# Designing a minibinder against the ribonuclease P protein component

The target is the ribonuclease P protein component from the Parcubacteria group.

Target sequence: MFKKSERVTKREFTDFFATGKRHHFPLCSIITLPFPKRKVAVVVSKKVVKSAVKRNLIKRRVFAVLHNELSSSNYKGVLLVIVKPAFATLSRKQAAEEFRSIIAQVIKSA

Starting binder: QEEKSELEKELELFAAAVDDMIEEAKEEGDEEELKQVIEYIYSLAAFYAKKYGEEFLEAAREIIEEELQQ

This is the structural model for those sequences.
Amino acid sequence: MFKKSERVTKREFTDFFATGKRHHFPLCSIITLPFPKRKVAVVVSKKVVKSAVKRNLIKRRVFAVLHNELSSSNYKGVLLVIVKPAFATLSRKQAAEEFRSIIAQVIKSA
Amino acid sequence: QEEKSELEKELELFAAAVDDMIEEAKEEGDEEELKQVIEYIYSLAAFYAKKYGEEFLEAAREIIEEELQQ
């Protein structure tokens, strides 16, 4: 899993959010920024799902996919994932597979 | 079409971020942290107002106020 130092702080989030490059997809938008180490955040709002327990579950699943993909590629940089409501309409397996493909694509273009 | 779409896309991202940051701060139960998060959010809105005009700032204010009432 990601180290505490690899998680984006609240202050850092707003700075990275303001200046990062946008990548828009049906399931999520991703914001990237060059950085000497990996810094990650996952956003899941109430518009995705009302249950806080389910939002935290989605965050954990998305972080797990991110960790696998970023480690496999030795990715360095900021990566903010903003999950969209469409993510919740897919089965767990479908969402993970599509998200993995999106991350692989973003890593190549970042 | 695409001009409205770009502003609307950014407002949707802003709204998602605001909702998530405020929710997390409220869960921590620390009123001082919530105040700090709100300050970060308004600083971000002011930054975008330079790009998109005061229309963004008005929309951002409504989003923040709505989320705080949850």

All structures and binding effects described here come from computation, not experiment.

## Step 1: glutamate 33 to tyrosine, valine 37 to aspartate

Predicted affinity falls with these binder replacements, so the starting design remains the running best. Asp37 gains a salt bridge to the target's Lys10, but Tyr33 gives one up, as does the binder's Glu28. Binder Met21 also leaves target Phe13 and Thr14, so the new charge pair probably repays too little.

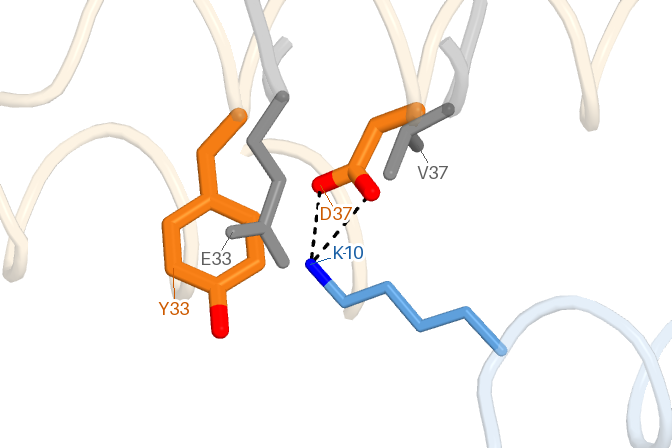
Valine 37 to aspartate and glutamate 33 to tyrosine beside target Lys10, with old side chains gray, new ones orange and target residues blue. Only one of the repeated predictions is pictured each time, with dashes for its possible hydrogen bonds; some don't hold up in repeat predictions, and the text doesn't count them.

## Step 2: aspartate 20 to histidine, phenylalanine 47 to histidine, glutamate 55 to aspartate

The set is predicted to be tolerated, but is not kept. His20 trades a salt bridge with target Lys59 for contact with target Phe13, perhaps an even exchange. His47 still meets the target's Ala18, while binder position 55 makes no lasting contact.

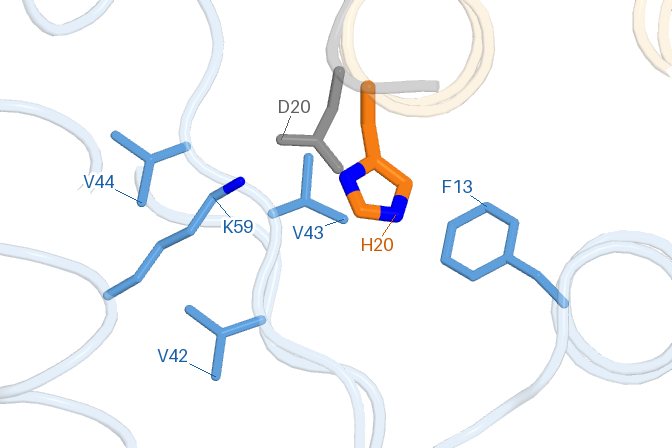
Aspartate 20 to histidine, with target Phe13, Val43 and Lys59.

## Step 3: alanine 16 to valine, alanine 17 to methionine

This is a much poorer predicted binder, and is discarded. Val16 presses against target Ser45 and Ile82, and Met17 occupies alanine's place against target Phe13 and Phe17. Binder Lys9 and Met21 each lose a contact, suggesting that the added bulk keeps the first helix from seating closely.

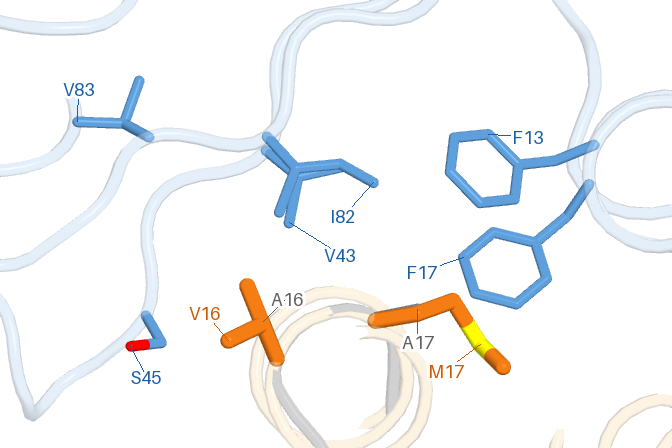
Alanine 16 to valine and alanine 17 to methionine, facing target Phe13, Phe17, Ser45 and Ile82.

## Step 4: phenylalanine 14 to leucine, aspartate 20 to leucine, glutamate 33 to aspartate

Predicted affinity falls sharply, and the running best stands. Leu20 stays against target Val43 but cannot form the salt bridge to target Lys59. Leu14 and Asp33 behave much like their predecessors. Since step 2 loses the same bridge harmlessly, the contacts do not explain so large a fall.

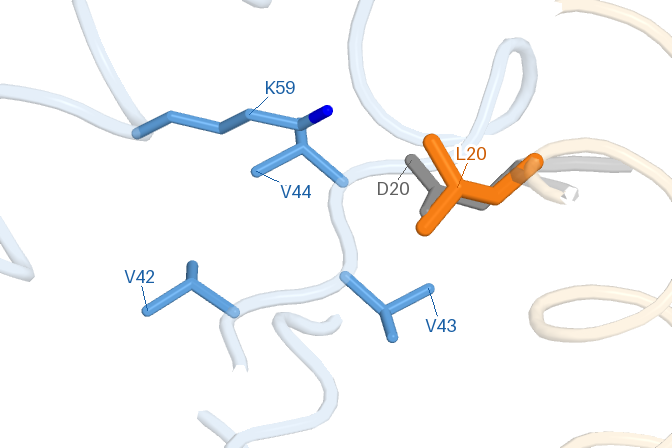
Aspartate 20 to leucine, near target Val43 and Lys59.

## Step 5: glutamate 10 to methionine, leucine 13 to alanine, methionine 21 to tyrosine

The combination is predicted to be very damaging and is dropped. Met10 touches target Arg22 without pairing with its charge, Ala13 offers target Phe17 and Ile82 less nonpolar surface, and Tyr21 misses target Thr14. Binder Leu44 and Phe47 also leave target Ala18. Any of these losses could contribute.

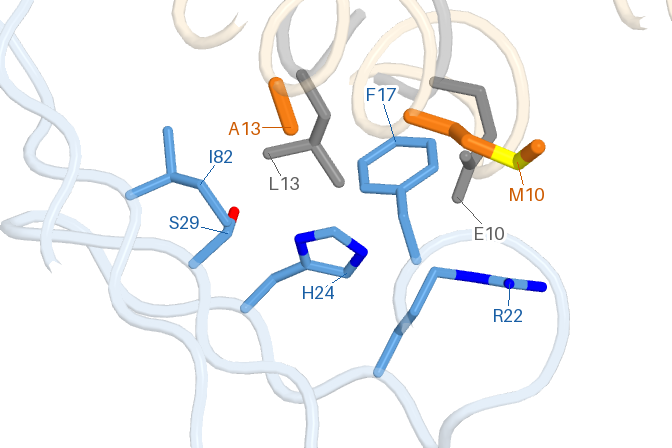
Leucine 13 to alanine and glutamate 10 to methionine, with target Phe17, Arg22 and Ile82.

## Step 6: leucine 13 to valine, phenylalanine 14 to leucine, tyrosine 40 to tryptophan

By the model, this variant is less likely to bind, so it is set aside. Yet contacts grow: Leu14 settles against target Phe17, and Trp40 reaches target Thr14. The cost may instead lie in valine, which is shorter than leucine and less suited to a helix.

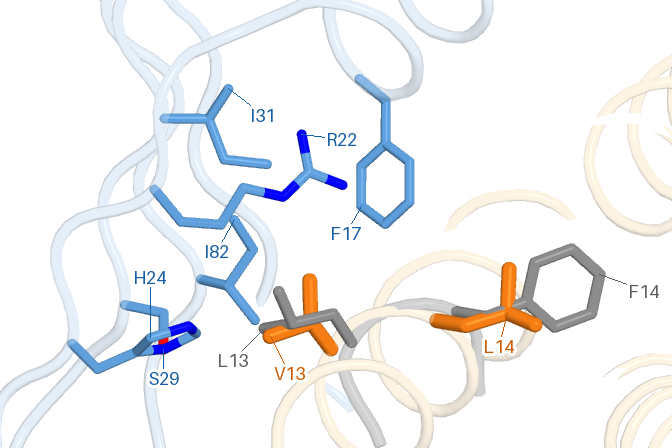
Leucine 13 to valine and phenylalanine 14 to leucine, near target Phe17 and Ile82.

## Step 7: glutamate 24 to aspartate, tyrosine 48 to aspartate

Predicted affinity hardly moves, and the starting design stays. Asp48 gives up tyrosine's packing against target Phe17, along with hydrogen bonds to that residue's backbone and to target Arg22. Asp24 gains a salt bridge to target Lys10, which may compensate.

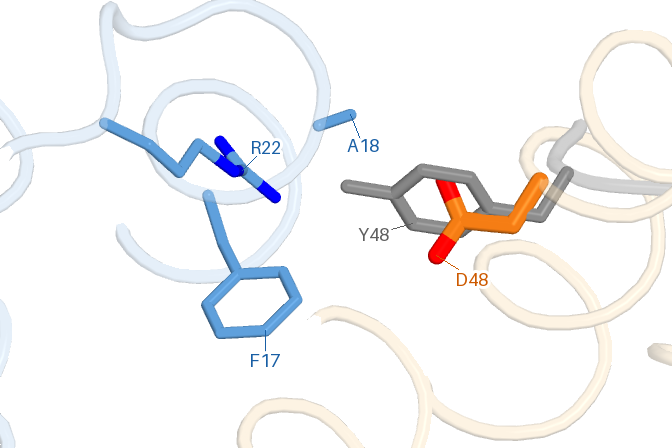
Tyrosine 48 to aspartate, beside target Phe17, Ala18 and Arg22.

## Step 8: aspartate 19 to glutamate, aspartate 20 to tyrosine, tyrosine 40 to arginine

Together these are predicted to be advantageous, and all three enter the running best. Tyr20 lies against target Phe13 and Val43, giving up the salt bridge to target Lys59. Glu19 loses the bridge to target Lys46 but keeps the hydrogen bond to its backbone. Arg40 leaves target Lys10 and stays against target Arg11, despite their like charges. Covering a nonpolar patch with a large ring plausibly outweighs the lost charge pairs, though no replacement is tested alone.

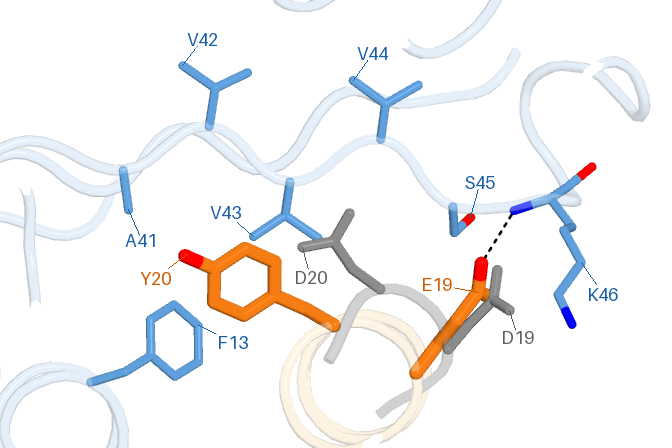
Aspartate 19 to glutamate and aspartate 20 to tyrosine, with target Phe13, Val43, Ser45 and Lys46.

## Step 9: glutamate 10 to lysine, leucine 13 to valine, glutamate 19 to aspartate

A steep fall in predicted affinity leaves the step 8 design in place. Lys10 of the binder cannot pair with target Arg22 and may repel it, while Val13 no longer reaches target Ile82. Asp19 restores the salt bridge to target Lys46, apparently too little to offset these losses.

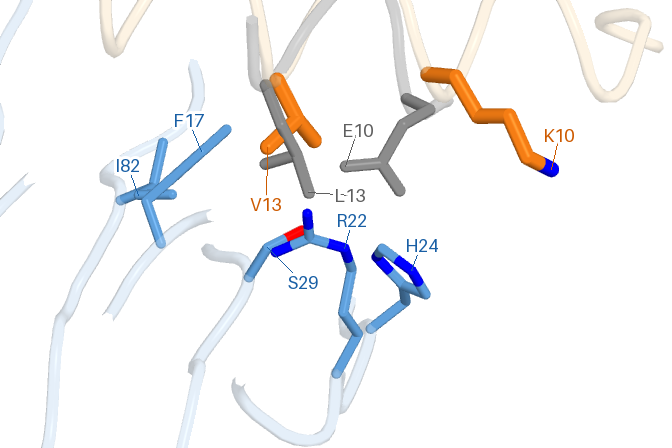
Leucine 13 to valine and glutamate 10 to lysine, facing target Phe17, Arg22 and Ile82.

## Step 10: lysine 9 to tyrosine, tyrosine 48 to phenylalanine

Predicted affinity rises, and both replacements join the running best. Tyr9 rests on target His24, as lysine does. Phe48 keeps a ring against target Phe17 while shedding the hydroxyl and its hydrogen bonds. No new contact explains the gain; possibly those bonds do not repay the cost of taking the hydroxyl out of water.

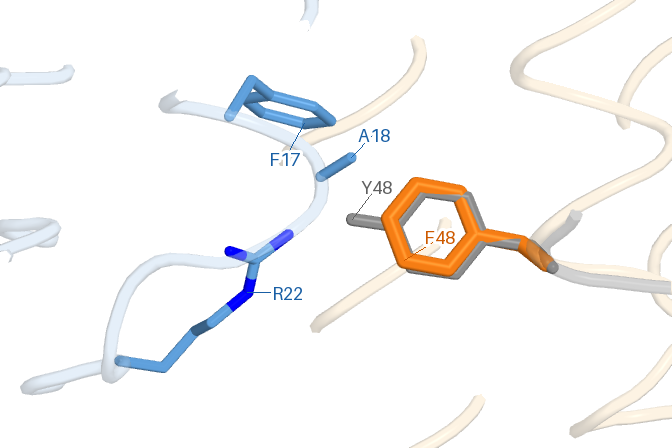
Tyrosine 48 to phenylalanine, beside target Phe17, Ala18 and Arg22.

## Step 11: leucine 13 to isoleucine, glutamate 24 to methionine

This pair is predicted to be tolerated, without displacing the running best. Ile13 retains target Phe17, His24 and Ile82 and adds Arg22, while Met24 takes over glutamate's contact with target Lys10. A nonpolar side chain of leucine's size seems sufficient at position 13, even when branched like valine.

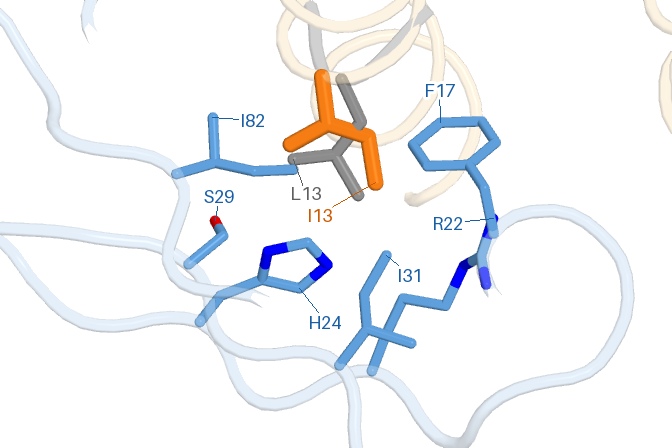
Leucine 13 to isoleucine, among target Phe17, Arg22, His24 and Ile82.

## Step 12: tyrosine 9 to proline, glutamate 10 to aspartate, glutamate 19 to alanine

The model finds this design far less likely to bind, and it is dropped. Ala19 loses both the packing and the backbone hydrogen bond at target Lys46. Pro9 still meets target His24, and Asp10 still pairs with target Arg22, but proline lacks a backbone amide hydrogen and may destabilize the first helix.

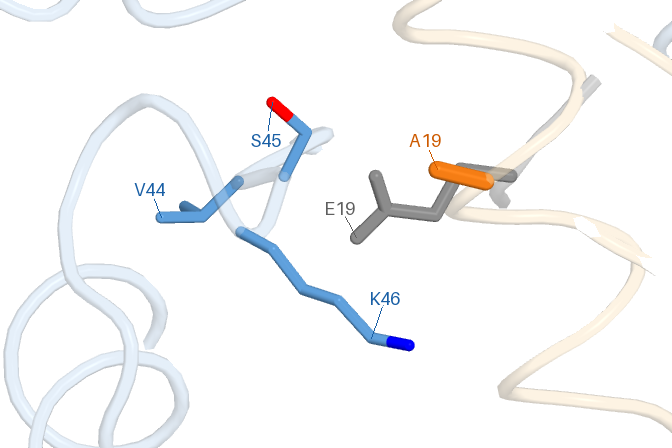
Glutamate 19 to alanine, beside target Val44, Ser45 and Lys46.

## Step 13: glutamate 19 to asparagine, phenylalanine 48 to valine

The result is a poorer predicted binder and is not kept. Asn19 preserves the contacts with target Ser45 and Lys46, whereas Val48 falls short of target Phe17. The missing ring is a likely cause, although binder Glu67 also loses its salt bridge to target Lys46.

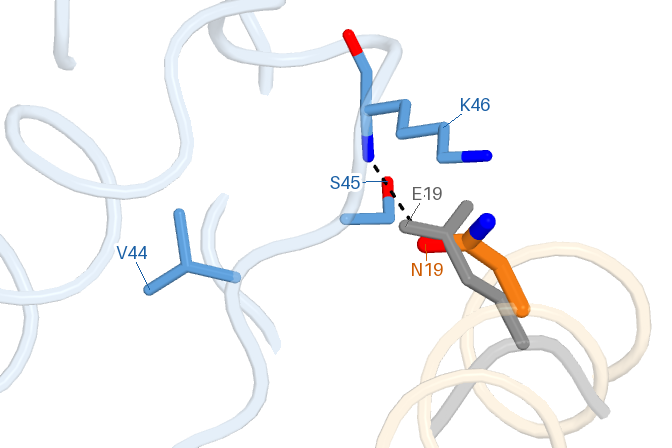
Glutamate 19 to asparagine, with target Ser45 and Lys46.

## Step 14: phenylalanine 14 to methionine, methionine 21 to arginine, glutamate 67 to lysine

These replacements are predicted to be damaging, so the running best holds. Arg21 gains a hydrogen bond to the backbone of target Lys10 but leaves target Thr14. Lys67 forfeits the salt bridge to target Lys46, and Met14 remains peripheral. Added positive charge probably suits this lysine-rich surface poorly.

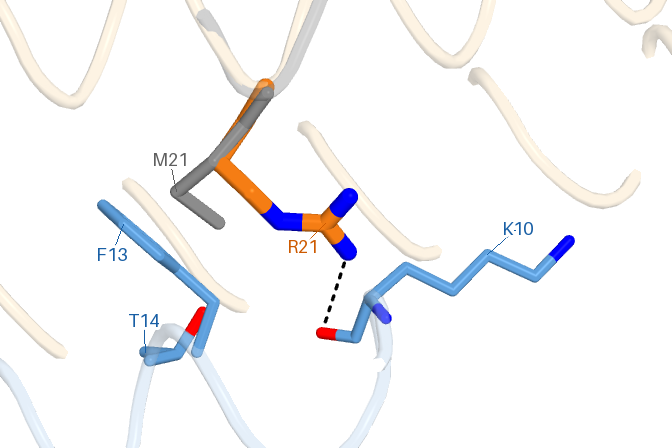
Methionine 21 to arginine, near target Lys10, Phe13 and Thr14.

## Step 15: tyrosine 9 to lysine, valine 18 to alanine

Predicted affinity is essentially unchanged, and neither replacement is adopted. Lys9 contacts target His24 just as tyrosine does, and binder position 18 has no steady partner. This reversal hints that the gain in step 10 owes more to Phe48 than to Tyr9.

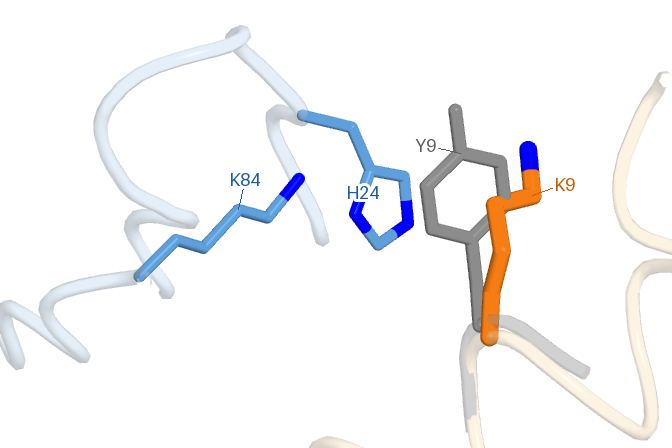
Tyrosine 9 to lysine, beside target His24 and Lys84.

## Step 16: glutamate 2 to glutamine, glutamate 19 to phenylalanine, glutamate 28 to alanine

By the model, binding is about as likely as before, and the running best stays. Phe19 covers target Ser45 and Lys46 without the backbone hydrogen bond, suggesting that packing there can suffice. Ala28 surrenders a salt bridge to target Lys10, but binder Glu33 forms one instead. Gln2 makes no lasting contact.

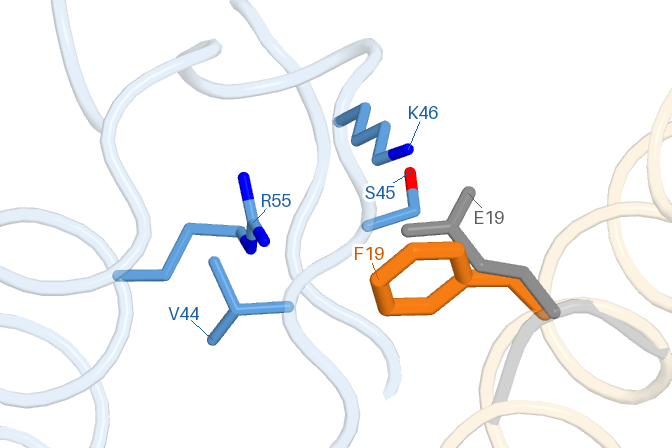
Glutamate 19 to phenylalanine, facing target Ser45 and Lys46.

## Step 17: alanine 16 to lysine, phenylalanine 48 to methionine, glutamine 70 to serine

Here predicted affinity falls, and the variant is discarded. Lys16 brings a long, charged side chain against the target's nonpolar Ile82. Met48 still touches target Phe17 but lacks a ring, and Ser70 loses a hydrogen bond to target Lys46. Each is a plausible cost.

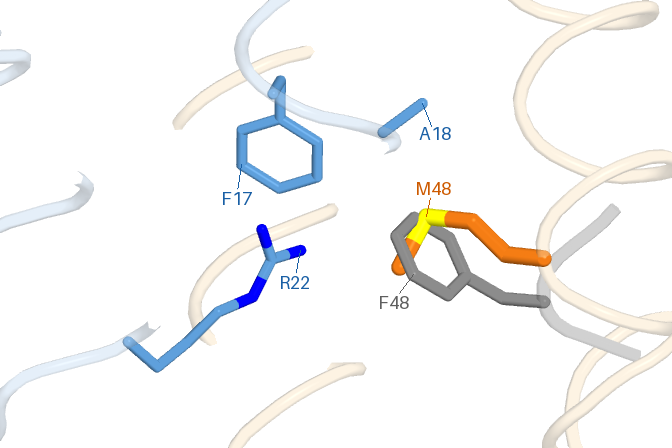
Phenylalanine 48 to methionine, near target Phe17, Ala18 and Arg22.

## Step 18: leucine 13 to methionine, glutamate 28 to aspartate, phenylalanine 47 to tyrosine

The trio is predicted to be tolerated but is not carried forward. Met13 keeps leucine's partners and extends to target Arg22 and Ser29. Asp28 holds the salt bridge to target Lys10, and Tyr47 stays on target Ala18. Each largely preserves the original chemistry, which probably explains the even result.

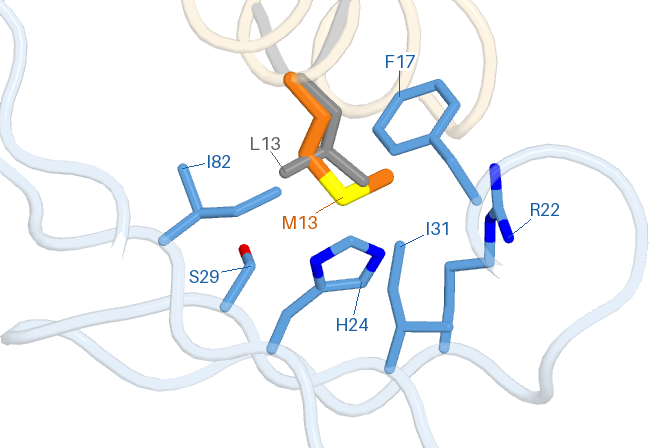
Leucine 13 to methionine, among target Phe17, Arg22, His24, Ser29 and Ile82.

## Step 19: glutamate 2 to serine, phenylalanine 14 to valine, leucine 44 to isoleucine

This makes a poorer predicted binder, leaving the running best unchanged. Val14 gains contact with target Phe17, Ile44 shifts from target Ala18 to Thr14, and Ser2 has no steady partner. The contacts give no clear cause; valine and isoleucine both branch next to the backbone and may fit these helical sites less well.

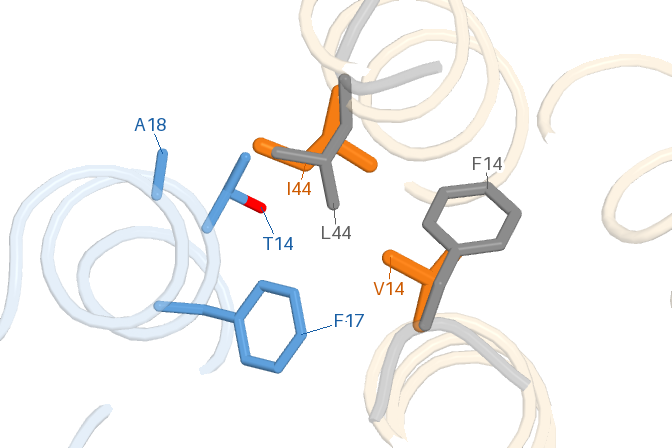
Leucine 44 to isoleucine and phenylalanine 14 to valine, with target Thr14, Phe17 and Ala18.

## The resulting design

The best design overall comes from step 10. It is a far better predicted binder than the start, with a confidently modelled interface. It carries lysine 9 to tyrosine, aspartate 19 to glutamate, aspartate 20 to tyrosine, tyrosine 40 to arginine and tyrosine 48 to phenylalanine.

Final binder: QEEKSELEYELELFAAAVEYMIEEAKEEGDEEELKQVIERIYSLAAFFAKKYGEEFLEAAREIIEEELQQ

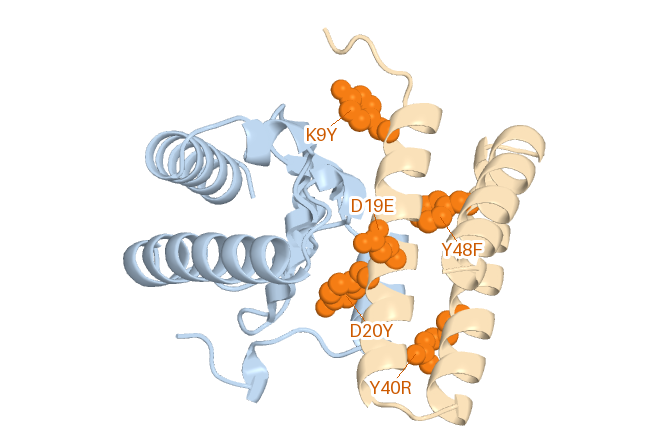
The whole final complex, with the target pale blue, the binder pale orange and side chains that differ from the start as orange spheres.

## What this target wants from a binder

The predictions favor a nonpolar core laid over the target's Phe13, Phe17, Val43 and Ile82, although grouped replacements make each position's role an inference. On the binder's first helix, this means leucine, isoleucine or methionine at 13, small alanines at 16 and 17, tyrosine at 20 and methionine at 21. On the second, it means leucine at 44 and phenylalanine at 48.

Around that core, the predictions favor acidic partners for the target's basic residues: binder Glu10 for target Arg22, an acid at binder position 28 or 33 for target Lys10, and binder Glu23 or Glu67 for target Lys46. Binder position 19 appears to accept varied side chains that reach target Ser45 and Lys46, and position 9 takes lysine or tyrosine.

The changes to avoid are those that accompany falls in predicted affinity: shrinking binder position 13, enlarging 16 and 17, replacing Phe14, putting valine or methionine at 48, placing proline in the first helix, and adding positive charge at 10, 16, 21 or 67.